A phenylalanine on one of the target's helices is the landmark of this site, offering an aromatic surface close to several acidic residues. The target is a bacterial GIY-YIG domain-containing protein, possibly just one domain of it, and the binder is an antibody Fv.

Target: MKRRSDRNYVLYSVTCSDTGDFYIGLTVATGRAFLRSVKVRWQKHVSRAYRENKAWAFCDFLRNNADADFRYEVIEVIRGRKNAYQRERELIAEFEPTLNTF

Starting design: VH: DVQLQESGPGLVKPSQSLSLTCSVTGYSITKRYPWNWIRQFPGNKLEWMGYINFFEFTGYNPSLKNRVSITRDTSKNQFFLKLNSVTAEDTARYYCTRFNSEDGYWGQGTLVTVSA VL: DIVMTQSQKFMSTSVGDRVSITCKASQNINNYVAWYQQKPGQSPKLLIYSASNRYTGVPDRFTGSGSGTDFTLTINNMKSEDLADYFCQQQRKAPATFGAGTKLELK

This is the structural model for those sequences.
């Protein structure tokens, strides 16, 4: 069984089609169903936004746009936890997504 | 000091395609905002046409999706509008814009006349 | 599509007046309304976003109000430089849509 530091990670984007606002995130891959892993992770974010009622811009956006048409994309798959977190930071710096907290 | 500048032919014949370029300076078209085309008809009516974002995902006005395409060239920091099968009803001032729910930068606009 | 209705096409006003321009959405759009000003020969300029937030550089005599379906742009102490077309715009659901505009004119 592979350690978390030695697993594949999926770097992904989620775009609100209505507004163009987008999020870049990271999740551990569960097998080779990479897009499913992304959708599951995103549903967790939505559920937390409703459950925790935090005032963060990301959570406010999700509560106000839960019925939005979201497009999910796999950006890349990367091996290793450290490599994945570094790549996530690089992508966020490069694209400056509107829904990521800085 | 973000600037958007539209360019392209001012006159297009019916049934042909309209092609416009938006040249962007002072900000990368790969960052943060969707990049849009909006047109304004005689009589001032405004119509959103569509956008392209950082990942080249596009969204189009359903009234135009069969005729409209938006593409980009990140090496030139430019994005493009193509509108097929034009008629006189497509005569308008065409704007490229950077906007979302909290921002709105518009280019100067370019007049395109569709006439035989 | 969400229809944005500005019922007054023209408004006559004087310098110093308080002017209120209304906009009605065909369905609930929360606060996802922007107001734009357009002077002859110029591109639209953003005044108000999210129904009530002034954009950078916009004088405080411009205020936006409303939520849900009914929205108002108010200009306190009208100045001659405020003579323009004013458009409301929603971005709650694609396609983004605009009101037909309200033109301010001098009496």
């Amino acid at each position: 069984m592979k350690r978390r530091s030695d697993r594949n990670y999926v770097l992904y984007s989620v775009t609100c089609s209505d507004t163009g606002d987008f999020y870049i995130g990271l999740t551990v891959a569960t097998g080779r169903a990479f897009l499913r892993s992304v959708k599951v992770r995103w549903q967790k974010h939505v559920s937390r936004a409703y459950r925790e009622n935090k005032a963060w811009a990301f959570c406010d956006f999700l509560r106000n746009n839960a019925d939005a048409d979201f497009r999910y994309e796999v950006i890349e798959v990367i091996r290793g936890r450290k490599n994945a977190y570094q790549r996530e930071r690089e992508l966020i710096a490069e694209f400056e997504p509107t829904l990521n907290t800085f | 000091d973000v600037q958007l500048q539209e360019s392209g032919p001012g006159l297009v014949k019916p049934s042909q395609s309209l092609s416009l370029t938006c040249s962007v300076t002072g900000y990368s078209i790969t960052k943060r905002y969707p990049w849009n085309w909006i047109r304004q008809f005689p009589g001032n009516k405004l119509e959103w046409m569509g956008y392209i974002n950082f990942f080249e995902f596009t969204g189009y006005n359903p009234s135009l999706k069969n005729r409209v395409s938006i593409t980009r060239d990140t090496s030139k920091n430019q994005f493009f509008l193509k509108l097929n099968s034009v008629t006189a009803e497509d005569t308008a001032r065409y704007y490229c814009t950077r906007f979302n729910s909290e921002d709105g930068y518009w280019g100067q606009g370019t007049l395109v006349t569709v006439s035989a | 599509d969400i229809v944005m209705t500005q019922s007054q096409k023209f408004m006559s006003t004087s310098v110093g007046d308080r002017v209120s321009i209304t906009c009605k959405a065909s369905q609930n759009i929360n606060n996802y309304v922007a107001w734009y000003q357009q002077k002859p020969g110029q591109s639209p300029k953003l005044l108000i976003y999210s129904a009530s937030n002034r954009y950078t550089g916009v004088p405080d005599r411009f205020t936006g109000s409303g939520s849900g379906t009914d929205f108002t742009l108010t200009i306190n102490n009208m100045k001659s430089e405020d003579l323009a077309d004013y458009f409301c715009q929603q971005q709650r659901k694609a396609p983004a849509t605009f009101g037909a505009g309200t033109k301010l004119e001098l009496k």

Nothing is measured in a lab: structures and outcomes alike come from computer prediction. Numbering is sequential along each chain, and binder residues are marked VH or VL.

At the start, VH CDR-H1 and CDR-H2 meet that phenylalanine, target F95, while VL CDR-L3 reaches target D18 and N64. Each candidate is built on, and compared with, the best design so far, called the template.

## Candidate 1

Problem: What does VH S101R do in CDR-H3?

Solution: Predicted affinity is higher. The serine makes no steady contact, whereas arginine hydrogen-bonds to target N65. Its extra reach probably outweighs the loss of VH K31's bond to the target A93 backbone. The substitution enters the template.

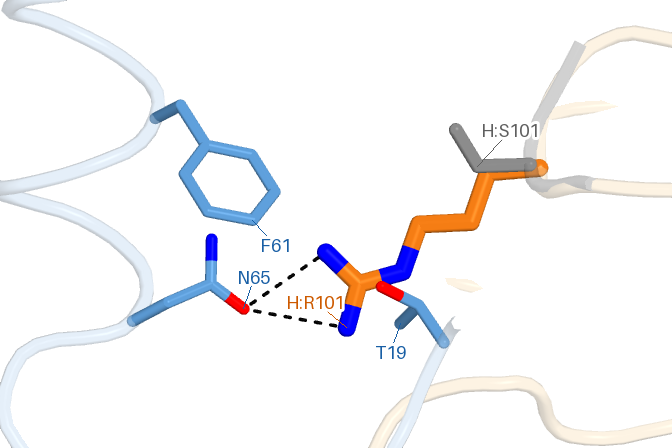
VH S101R near target T19, F61 and N65, with the old side chain gray, the new one orange and target residues blue. The close-ups each come from a single predicted structure, whose polar contacts are dashed; the text counts only contacts that most of the models share.

## Candidate 2

Problem: How does VL K93S, in CDR-L3, compare?

Solution: The predicted effect is negative. Lysine lies against target D18 and forms a salt bridge with it; serine only grazes it. Losing both length and charge is the likely cost, and the lysine stays.

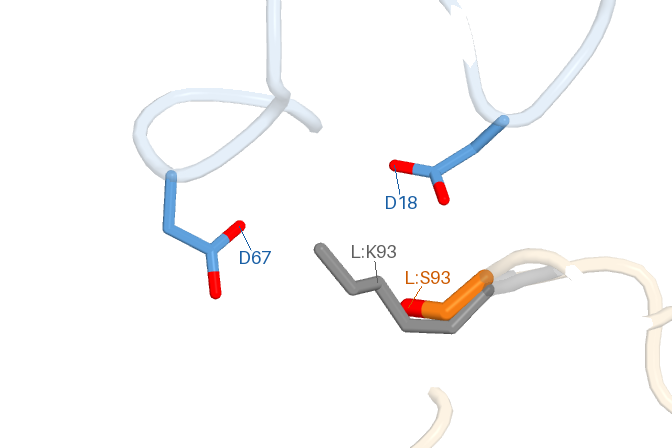
VL K93S with target D18 and D67.

## Candidate 3

Problem: What follows from VH G59R in CDR-H2?

Solution: It is predicted to be beneficial. Glycine has no lasting contact, but arginine hydrogen-bonds to the backbone and side chain of target S17 and forms a salt bridge with D18, plausibly anchoring that loop.

Meanwhile, VH K31 regains its bond to target A93, and VH R101 trades target N65 for a salt bridge with D21 and packing against F61. This candidate becomes the template.

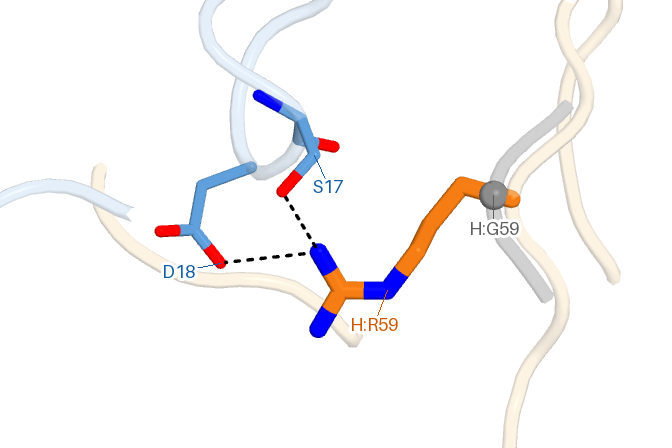
VH G59R beside target S17 and D18.

## Candidate 4

Problem: What happens when VH F57Y adds a hydroxyl in CDR-H2?

Solution: The substitution is predicted to be neutral. Either ring rests on target S17 and R71, and the hydroxyl finds no partner on the target. VH Y51 loses its packing on target S17, and VH R101 on target F61, without evident cost. The template is unchanged.

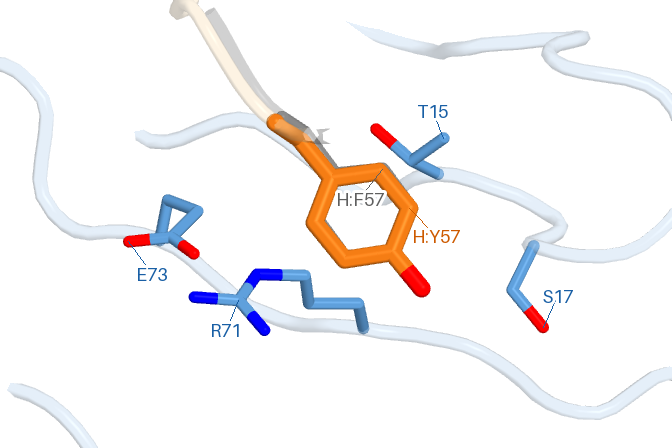
VH F57Y among target T15, S17, R71 and E73.

## Candidate 5

Problem: What does VH R59Y make of the same loop's arginine position?

Solution: It is predicted to be tolerated, with no gain. Tyrosine packs against target S17, giving up the arginine's hydrogen bonds and its salt bridge to D18, while VH R101 swings back to target N65. Reaching S17, which both side chains do and glycine cannot, may therefore matter more than charge. Arginine is retained.

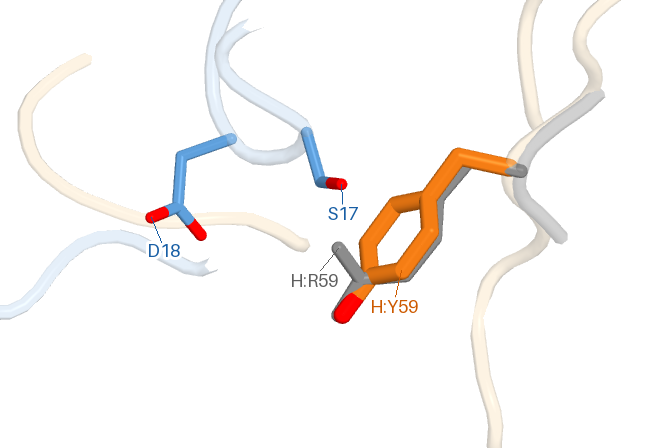
VH R59Y next to target S17 and D18.

## Candidate 6

Problem: Where does VL N30H, in CDR-L1, leave the design?

Solution: Predicted affinity is about the same. Asparagine only brushes target N64, whereas histidine packs against it and hydrogen-bonds to its backbone and side chain. VH R101 loses contact with target F61. Extra hydrogen bonds need not help, perhaps because they merely replace bonds to water. The substitution is set aside.

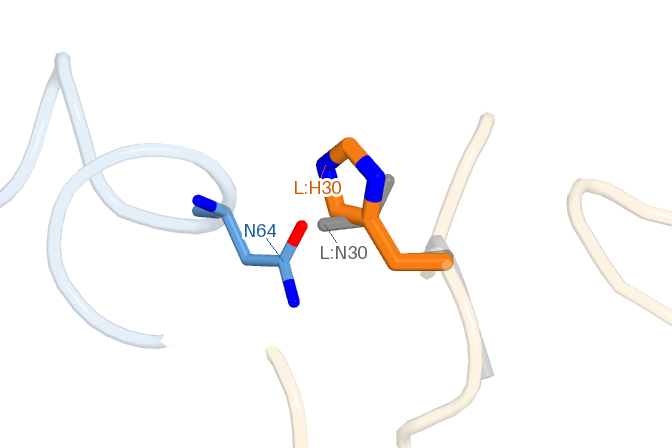
VL N30H facing target N64.

## Candidate 7

Problem: What comes of VH T30F in CDR-H1?

Solution: The predicted effect is neutral. Threonine already leans on target F95, and the larger ring finds no additional partner. VH K31 loses its bond to target A93, and VH F54 its contact with target S13. The template keeps threonine.

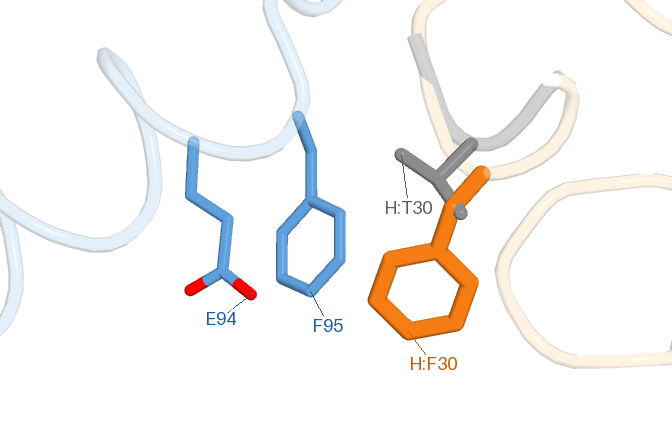
VH T30F with target E94 and F95.

## Candidate 8

Problem: How does VH P34V+F55L, spanning CDR-H1 and CDR-H2, fare?

Solution: The pair is predicted to be deleterious. Valine sits on target G20 as proline does, while leucine keeps the phenylalanine's contact with target E73 but misses I75. Several neighbours also let go, including VH T30 from target F95 and VH Y51 from target S17. The loops may fit less snugly, but neither substitution can be blamed alone. Both are dropped.

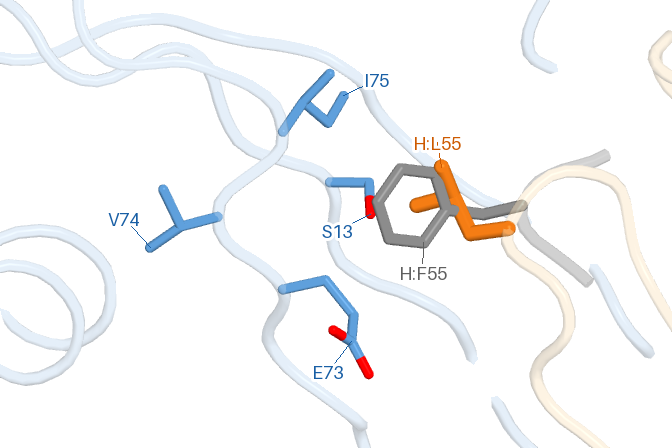
VH F55L with target S13, E73, V74 and I75.

## Candidate 9

Problem: What if CDR-H2 receives VH F55R?

Solution: Predicted affinity holds steady. Arginine preserves the packing against target E73 and I75 and adds a salt bridge to E73. The cost of stripping water from the charges may cancel their attraction. The template stands.

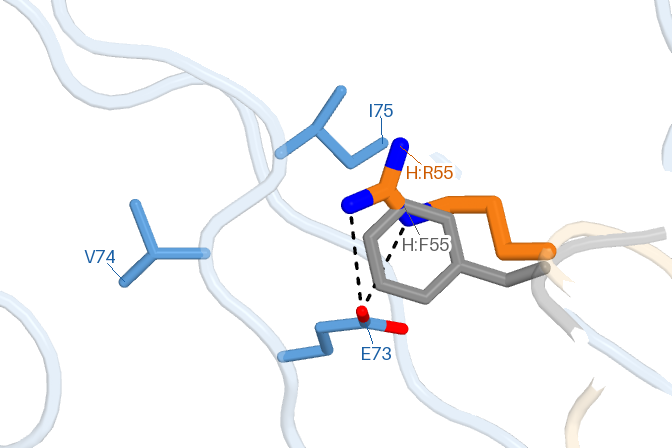
VH F55R near target E73, V74 and I75.

## Candidate 10

Problem: What is the result of VH E56D + VL R92Q, in CDR-H2 and CDR-L3?

Solution: Together they are predicted to be advantageous. Neither acid at VH 56 holds a steady contact. Glutamine at VL 92 keeps the arginine's bond to the target N64 backbone and adds one to N65. Nearby, VL N30 and Y32 settle against target N64, and VL Y32 also meets target T19.

A closer VL fit is a plausible explanation, though neither substitution is tested alone. The losses include VL K93's salt bridge to target D18, so that bridge appears dispensable here. Both substitutions carry forward.

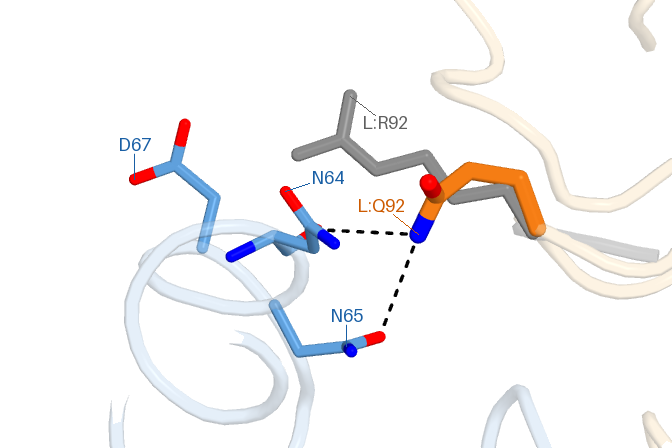
VL R92Q with target N64, N65 and D67.

## Candidate 11

Problem: What does VH Y27L+F54P+F55L + VL N30R do across CDR-H1, CDR-H2 and CDR-L1?

Solution: The predicted effect is positive. Of the phenylalanine's partners at VH 54, target S13, F22 and F95, proline keeps only F22. Leucine at VH 55 leaves target E73 and I75 for F22 and F95, an aromatic surface well suited to a nonpolar side chain.

VH 27 loses its hydrogen bond to target E96, and VL 30 loses its bond to the target N64 backbone but still packs there. Elsewhere, VH K31 replaces VH T30 against target F95, VH R32 bonds to target T101, and VH Y33 reaches target T98.

The smaller proline may make room for leucine, which would explain why F55L sits differently than in candidate 8. Credit belongs to the whole set, which forms the new template.

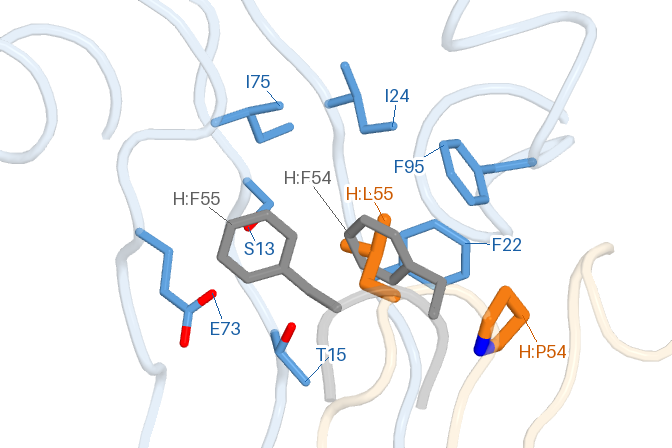
VH F54P+F55L among target S13, T15, F22, I24, E73, I75 and F95.

## Candidate 12

Problem: How does VL A94K play out in CDR-L3?

Solution: Predicted affinity is lower. Alanine packs against target D18 and bonds to it through its own backbone. Lysine also packs there and bonds to the D18 backbone, but forms no salt bridge.

VL Y32 gains a bond to target N64, yet it and VL Q92 both lose target N65, and VH R101 leaves target F61. The added bulk may unsettle these neighbours. Alanine remains.

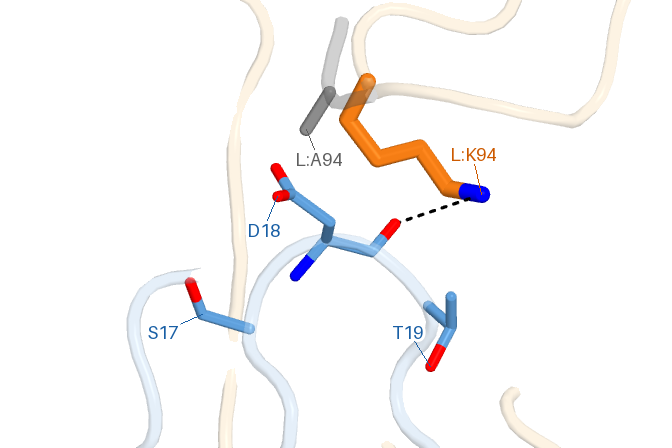
VL A94K beside target S17, D18 and T19.

## Candidate 13

Problem: What is the effect of VH P54D in CDR-H2?

Solution: It is predicted to be severely damaging. Proline rests against target F22; with aspartate, the complex cannot be modelled reliably, so no new contacts can be assigned. Phenylalanine and proline are both nonpolar, suggesting that a carboxylate is unwelcome against this ring. The candidate is discarded.

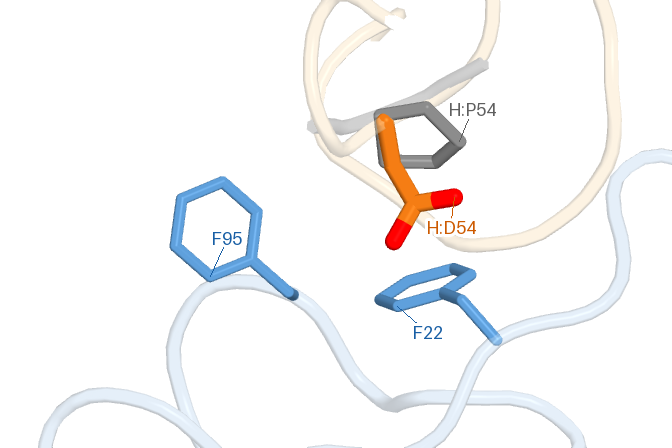
VH P54D laid onto the template's pose, with target F22 and F95.

## Candidate 14

Problem: How does the adjacent substitution, VH L55H, compare?

Solution: It is predicted to be tolerated, without improvement. Histidine keeps the leucine's contact with target F22 but not F95. VH K31 also leaves target F95, and VH Y51 leaves target T19. Covering F22 may be enough at this position. Leucine stays.

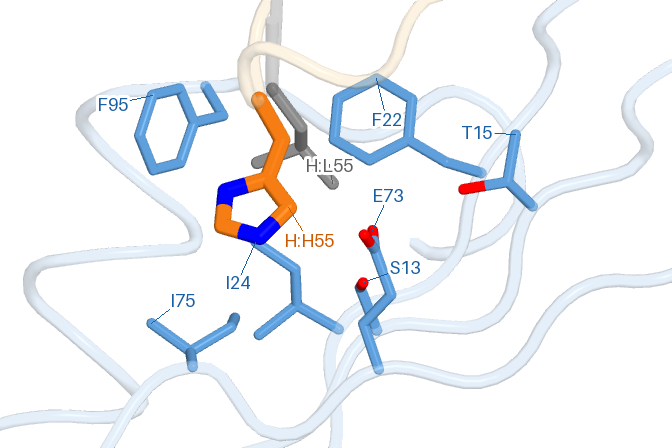
VH L55H with target S13, T15, F22, I24, E73, I75 and F95.

## Candidate 15

Problem: What does VL R30Y+Q92N bring to CDR-L1 and CDR-L3?

Solution: Predicted affinity is essentially unchanged. Tyrosine packs against target N64 as arginine does. The shorter asparagine keeps the bond to target N65 but loses the N64 backbone, and VH R101 slips off target F61. The surviving contacts seem sufficient, although opposing effects could be cancelling. Neither substitution is adopted.

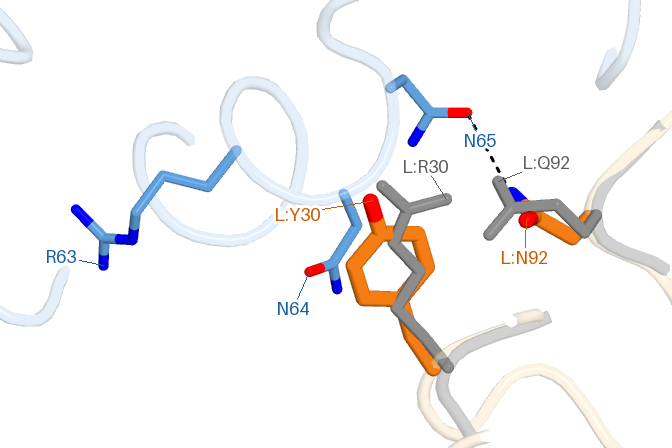
VL R30Y+Q92N near target R63, N64 and N65.

## Candidate 16

Problem: What happens with VH Y51E in CDR-H2?

Solution: Predicted affinity is far lower. Tyrosine hydrogen-bonds to the backbones of target S17 and G20 and packs against T19 and G20; glutamate scarcely reaches G20. VH N53 also loses its bond to target G20, and VH F57 its contact with target T15.

A few contacts appear elsewhere, but they do not compensate. Glutamate probably fails because it lacks the ring, cannot donate a hydrogen bond, and brings negative charge near target D18 and D21. Tyrosine is kept.

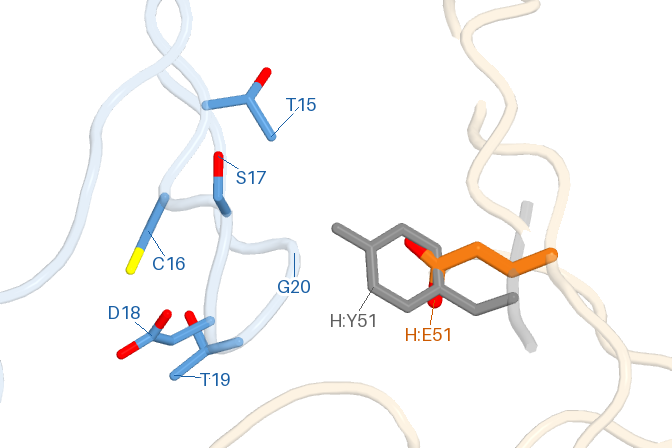
VH Y51E alongside target T15, C16, S17, D18, T19 and G20.

## What this target wants

The best design is candidate 11, with a confidently modelled interface and far higher predicted affinity than the start. It carries VH Y27L+F54P+F55L+E56D+G59R+S101R and VL N30R+R92Q.

Final design: VH: DVQLQESGPGLVKPSQSLSLTCSVTGLSITKRYPWNWIRQFPGNKLEWMGYINPLDFTRYNPSLKNRVSITRDTSKNQFFLKLNSVTAEDTARYYCTRFNREDGYWGQGTLVTVSA VL: DIVMTQSQKFMSTSVGDRVSITCKASQNIRNYVAWYQQKPGQSPKLLIYSASNRYTGVPDRFTGSGSGTDFTLTINNMKSEDLADYFCQQQQKAPATFGAGTKLELK

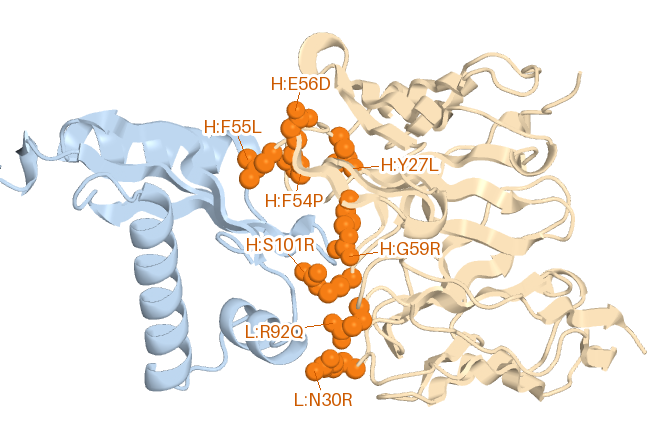
The final complex, with the target pale blue, the binder pale orange and side chains that differ from the start as orange spheres.

The predictions favor a close fit to the target stretch from S17 to D21: tyrosine at VH 51, a side chain that reaches target S17 from VH 59 (arginine or tyrosine), arginine at VH 101, lysine over serine at VL 93, and a small alanine at VL 94.

Against target F22 and F95, they favor a nonpolar residue at VH 54, with proline paired with leucine or histidine at VH 55. VH K31 and R32 grip the target from A93 to T101, though neither is varied. Target N64 and N65 suit VL Y32 and an amide at VL 92, while VL 30 accepts several side chains.

Above all, the predictions argue against acidic residues at VH 51 and 54, and more moderately against shortening VL 93, enlarging VL 94, or combining VH P34V+F55L. An added hydrogen bond or salt bridge does not by itself ensure higher predicted affinity.